Client: What surface of the target does this binder cover?

Consultant: A largely hydrophobic patch of short helices and neighbouring loops on the LRRCT domain of human insulin-like growth factor-binding protein complex acid labile subunit. The 92-residue minibinder lays its first two helices across it. All structures and binding effects here are computed, not measured.

Client: The target sequence is: NPWDCGCPLKALRDFALQNPSAVPRFVQAICEGDDCQPPAYTYNNITCASPPEVVGLDLRDLSEAHFAPC

The starting binder is: SLAEAKAFFRLLFSGMRMIRREIRKIDPARAERTERQVQDLFKSIARQPGEQFMRENPGDAERMRRFLREVEAVLVSDFDEETERLLDEYFN

Here is the predicted structure of the unmutated complex.
Amino acid sequence: NPWDCGCPLKALRDFALQNPSAVPRFVQAICEGDDCQPPAYTYNNITCASPPEVVGLDLRDLSEAHFAPC
Amino acid sequence: SLAEAKAFFRLLFSGMRMIRREIRKIDPARAERTERQVQDLFKSIARQPGEQFMRENPGDAERMRRFLREVEAVLVSDFDEETERLLDEYFN
């Protein structure tokens, strides 16, 4: 899920930082059925694919300076 | 607890509405795709605490399971009434 980390996502970043339990960085995979194995874990990344200066960074880790022009 | 779960989902729905509003305001041309990405994220987020609740509260598990199926429709709603109706129905 590539994310375009521009101004439209500022509200998502702010919400996630203000409510870290609501947008966790790590989620437990769901275990189903009677033969349930121990749950697997998935990192819940909001990884930026654009713009180039933030490629590979998580939206929550972007500085406030990145969003200042907004 | 049931009260804590209700508060969590209320926060999630309120956050989703605010975020979608800002996306549409700032980049209306691409809003549909971006809103869908956020919706998929929030749908994924909602499942984990709902399923943890079902494991910890087996007597309420079927009710929570039905609630989680409706979460997708509520996440796209622009109206507070729909989210409050759902919360009252499943968490009263």

Call the best design so far the template. Binder D27, in a loop, rests against target P8. Does D27→W enhance binding?

Consultant: No, predicted binding is unaltered, and the template stays. Tryptophan keeps target P8 and reaches target D4, but the extra coverage apparently adds little.

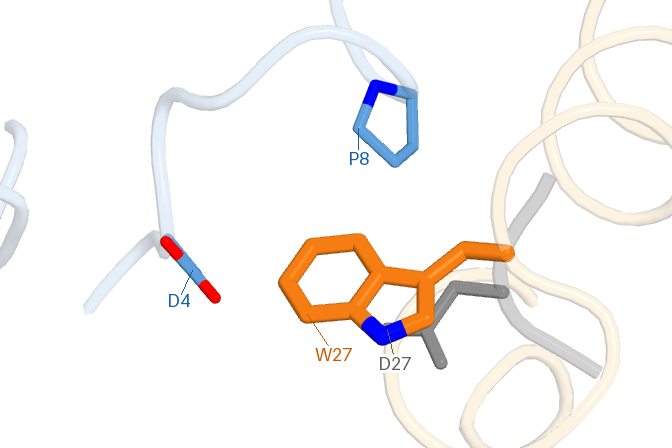
Binder D27→W beside target D4 and P8, with the old side chain gray, the new one orange and target residues blue. In every panel, a dashed line is a polar contact in that particular model; the text goes by what most predictions agree on, which may be fewer bonds.

Client: Binder Q37 hydrogen-bonds to the backbone of target P2 and leans on target W3; binder R55 has no steady contact. Could Q37→W with R55→N give a tighter hold?

Consultant: No, a looser hold is predicted, so both are dropped. The tryptophan lies against target N1, P2 and W3 without the hydrogen bond, and binder I26, D27 and V38 lose contacts. Losing that polar anchor may matter, though neither edit is isolated.

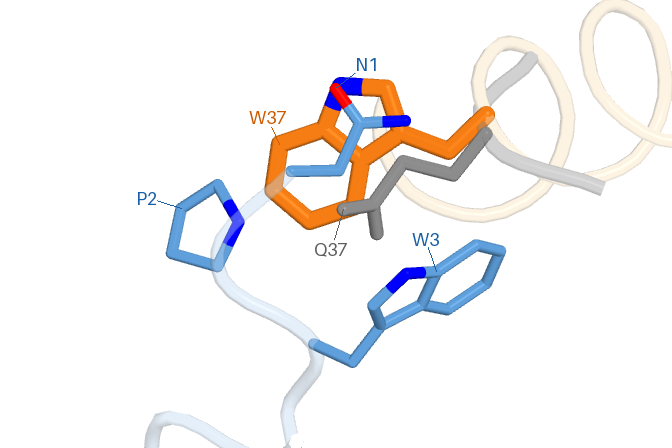
Binder Q37→W with target N1, P2 and W3.

Client: Binder L11, in helix 1, touches target F15 and N19. Tell me what L11→Q does to affinity.

Consultant: It leaves predicted affinity about unchanged and is not adopted. Glutamine keeps both neighbours and hydrogen-bonds to target N19, while binder R30 loses its salt bridge to target D4. The new bond may only repay the cost of taking a polar group out of water.

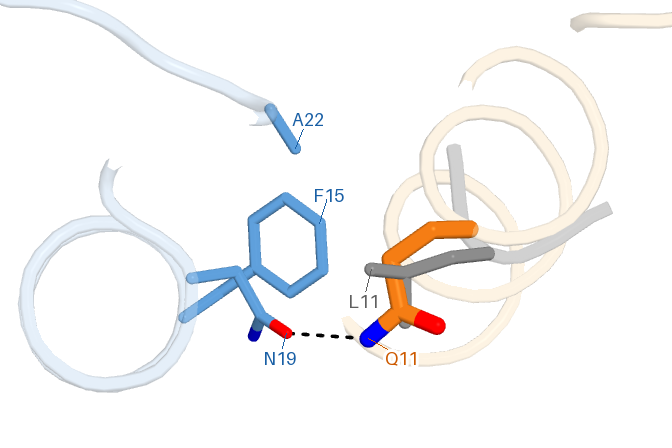
Binder L11→Q with target F15, N19 and A22.

Client: Binder G15 grazes target F15, and binder A46 makes no lasting contact. Evaluate G15→L with A46→V against the template.

Consultant: This candidate probably underperforms it by a wide margin and is set aside. Leucine meets target A11 and F15, but the binder shifts, pulling its F8 and L11 off their partners. Glycine plausibly leaves room for the target's aromatic ring, although the valine could contribute too.

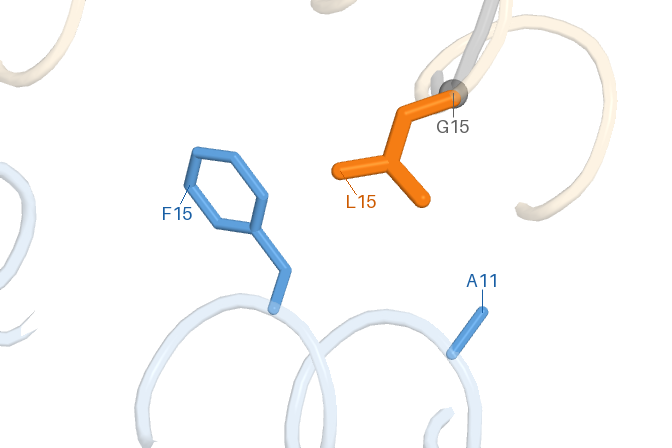
Binder G15→L with target A11 and F15, the old binder overlaid on the new pose.

Client: In helix 1, binder I19 nestles among target A11, L12 and F15, and binder I23 touches target P8. What's the binding outcome of I19→N with I23→L?

Consultant: A large predicted reduction, so the template stands. The binder has no reliable placement from which to read contacts. A polar amide in a hydrophobic cluster is the likelier cause, but the edits aren't separated.

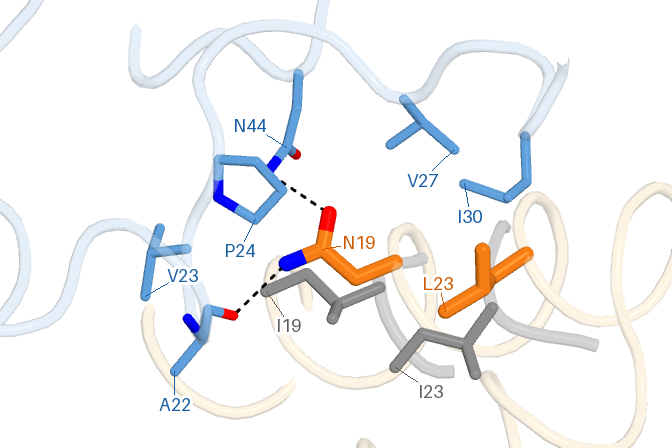
Binder I19→N and I23→L, the old binder overlaid on the new pose, with target A22, V23, P24, V27, I30 and N44.

Client: Binder R30, in a loop, forms that salt bridge to target D4; binder D88, in helix 4, has no steady partner on the target. Does R30→N with D88→N enhance binding?

Consultant: Yes, it slightly enhances predicted binding, and this candidate becomes the template. Neither asparagine holds a target contact. The salt bridge seems dispensable, but the contacts don't explain the gain.

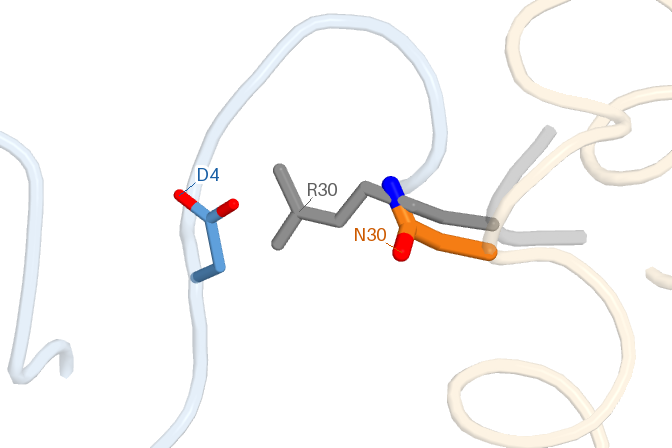
Binder R30→N with target D4.

Client: Binder L86, also in helix 4, doesn't engage the target. Could L86→I give a tighter hold?

Consultant: Yes, the modelled hold is tighter, and the edit is carried forward. Isoleucine doesn't engage the target either. Its different branching might adjust the binder's own packing, but that is conjecture.

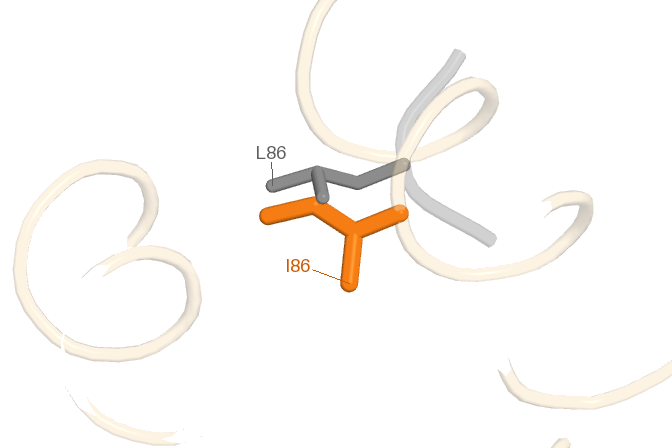
Binder L86→I, with no target residue near enough to draw.

Client: Binder A7 in helix 1 and S77, T83 and E89 in helix 4 all lack steady target contacts. Tell me what A7→S, S77→E, T83→S and E89→R do to affinity.

Consultant: Together they raise predicted affinity, and all join the template. None gains a contact, though binder Q48 now hydrogen-bonds to target N44. The effect may be indirect, and no single edit can take the credit.

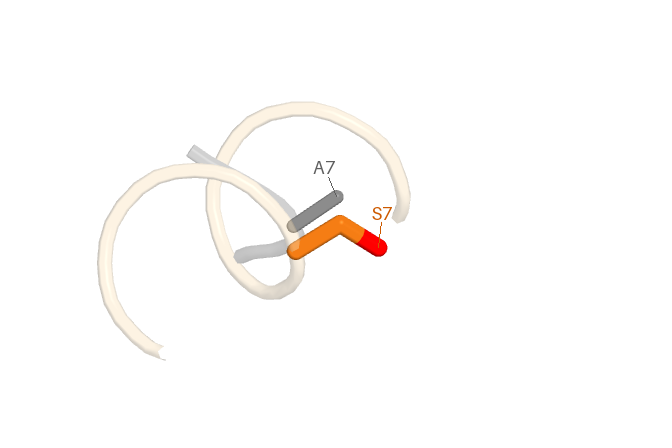
Binder A7→S, with no target residue close enough to show.

Client: Binder F8 touches target A22, while binder M18 only brushes target A11 and F15. Evaluate F8→V with M18→L.

Consultant: This candidate probably matches the template, which stays. Neither new side chain keeps a contact, and binder L41 leaves target L12. However, binder L12 takes over target A22, and binder Q48 and E51 reach target I30, which may compensate.

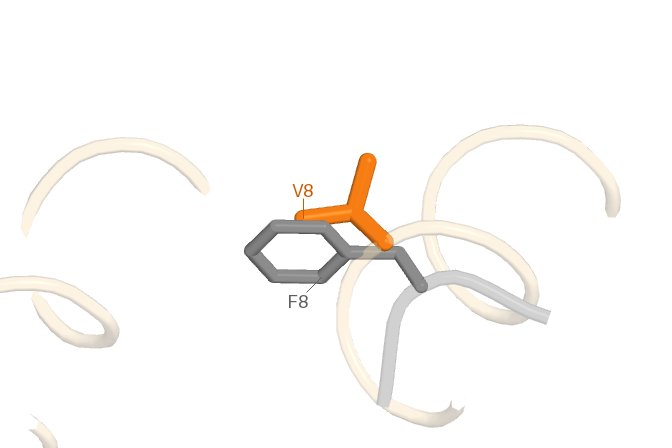
Binder F8→V, the old binder overlaid on the new pose, with no target residue in drawing range.

Client: Binder L11 lies against target F15 and N19, and binder I19 against target A11, L12 and F15. What's the binding outcome of L11→H with I19→F?

Consultant: A large computed reduction, and neither is kept. No dependable arrangement of the complex emerges. Since position 11 tolerates glutamine, I suspect the phenylalanine is too bulky. Position 19 may need isoleucine's shape as well as its hydrophobicity, though neither replacement there comes alone.

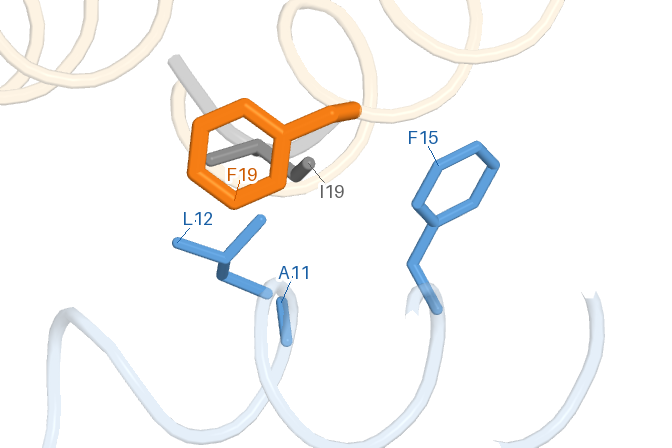
Binder I19→F with target A11, L12 and F15.

Client: Binder L41, in helix 2, sits against target W3, L12 and I46. Does L41→I enhance binding?

Consultant: No, it sharply reduces predicted binding, so leucine stays. Isoleucine retains target W3 and I46, but both it and binder V38 lose target L12, and binder Q48 moves from target N44 to Q28. Branching nearer the backbone probably changes how the helix seats. Position 41's lost contact is unlikely to be the whole cause, since the F8→V, M18→L candidate loses it harmlessly.

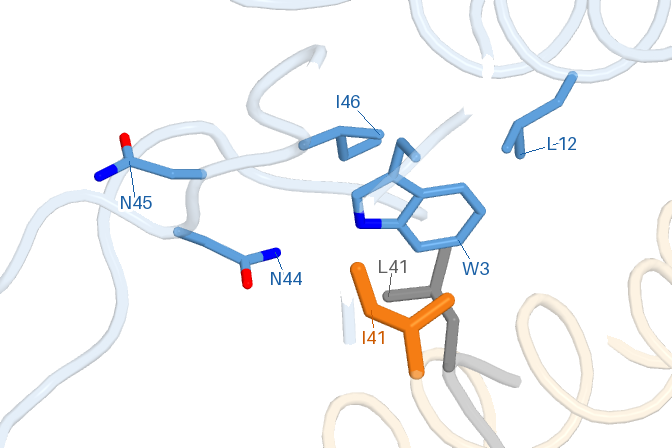
Binder L41→I with target W3, L12, N44, N45 and I46.

Client: Binder P49 in helix 2 and E81 in helix 4 have no lasting target contacts. Could P49→R with E81→R tighten the hold?

Consultant: Yes, a tighter hold is expected, and this becomes the template. Neither arginine settles on the target, and binder L41 loses target L12, so the contacts offer no explanation. Removing proline might steady the helix, or the added positive charge might help.

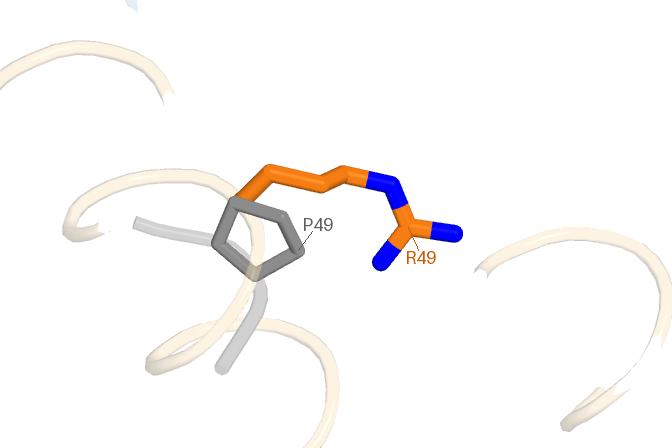
Binder P49→R, with no target residue near enough to show.

Client: Binder F8 touches target A22, and binder L11 touches target F15, N19 and A22. In helix 2, binder V38 meets target W3 and L12, and binder F42 meets target L12 and F15. Tell me what F8→S, L11→Q, V38→W and F42→M do to affinity.

Consultant: They lower predicted affinity and are discarded. Serine and methionine make no steady contact, glutamine hydrogen-bonds to target N19, and tryptophan keeps only target L12. Earlier candidates tolerate edits at 8 and 11, which points tentatively to lost hydrophobic packing at 38 and 42.

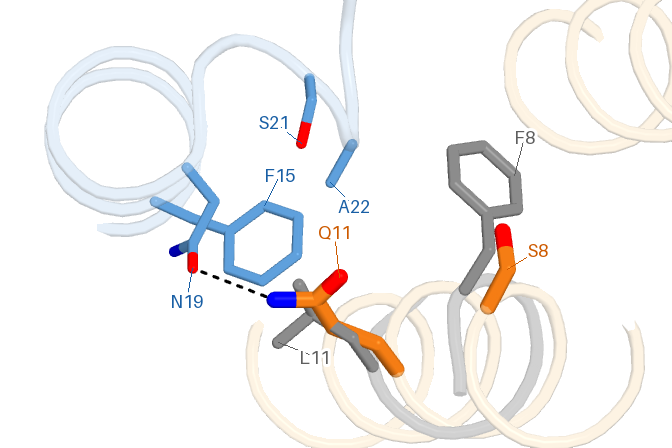
Binder L11→Q and F8→S with target F15, N19, S21 and A22.

Client: Binder D27 still rests on target P8. Evaluate D27→L against the template.

Consultant: It probably matches the template, so aspartate remains. Leucine touches the same proline. With aspartate, tryptophan and leucine faring alike, this loop position seems fairly indifferent to size and charge.

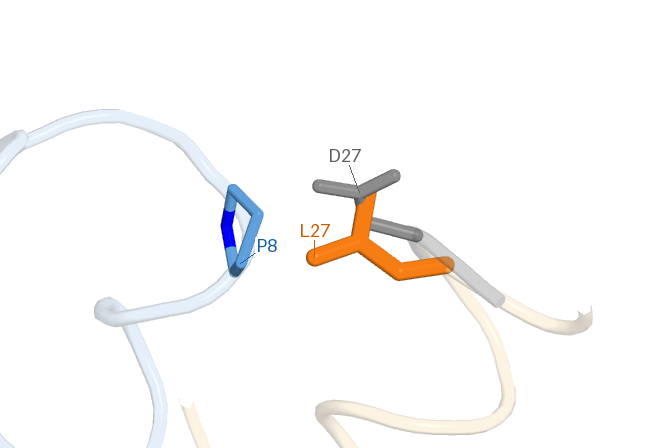
Binder D27→L with target P8.

Client: Binder I26, in helix 1, covers target C7 and P8. Binder Q48, in helix 2, touches target V27 and hydrogen-bonds to target N44. What's the binding outcome of I26→A with Q48→A?

Consultant: A predicted reduction, leaving the template as it is. Binder A26 reaches only target P8, and binder A48 has no steady partner. The shorter side chains give up both packing and a hydrogen bond, and either loss could be responsible.

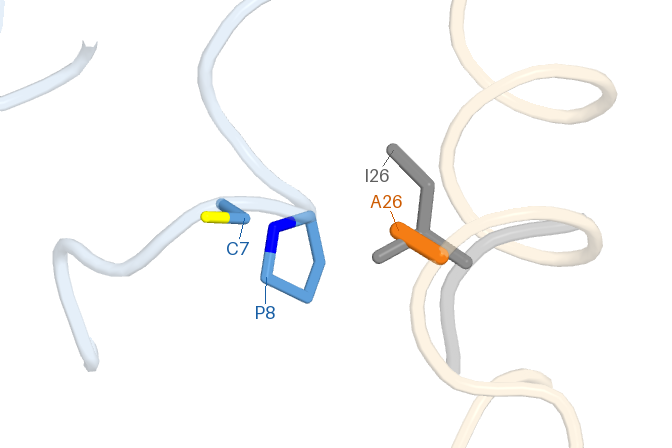
Binder I26→A with target C7 and P8.

Client: Which design is best overall?

Consultant: The template carrying A7→S, R30→N, P49→R, S77→E, E81→R, T83→S, L86→I, D88→N and E89→R. It is predicted to bind far better than the start, with a confidently modelled interface.

Its sequence is: SLAEAKSFFRLLFSGMRMIRREIRKIDPANAERTERQVQDLFKSIARQRGEQFMRENPGDAERMRRFLREVEAVLVEDFDRESERILNRYFN

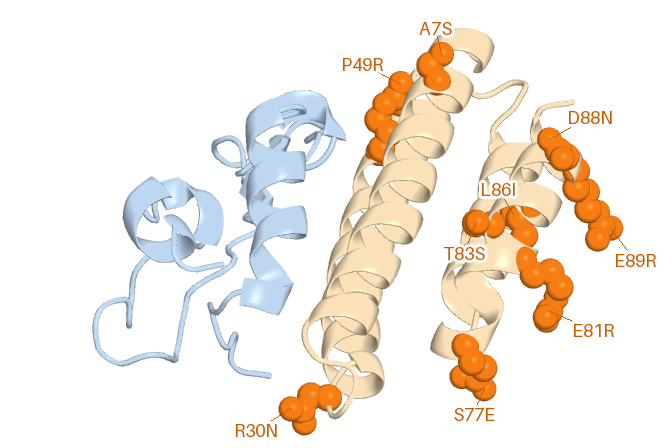
The whole final complex, target pale blue and binder pale orange, with side chains that differ from the start as orange spheres.

Client: So what does this target want from a binder?

Consultant: The predictions favor closely fitted hydrophobic side chains over target W3, A11, L12 and F15, supplied by binder I19, V38, L41 and F42. The case for leucine at 41 is clearest, because the swap to isoleucine is isolated; the others rest on combined edits. With the same caution, they favor tiny glycine at binder 15, isoleucine at 26 against target C7 and P8, and glutamines at 37 and 48, hydrogen-bonding to the target's N-terminal backbone and N44 respectively.

They argue against extra bulk at binder 15, 37 or 38, a polar or aromatic residue at 19, and trimming 26 and 48 together. Binder 8, 11, 18 and 27 tolerate some change without benefit, and the salt bridge from 30 appears optional. Every predicted gain comes from candidates whose new side chains make no steady target contact, each including an edit in helix 4. The predictions therefore favor preserving the central fit and varying the binder around it.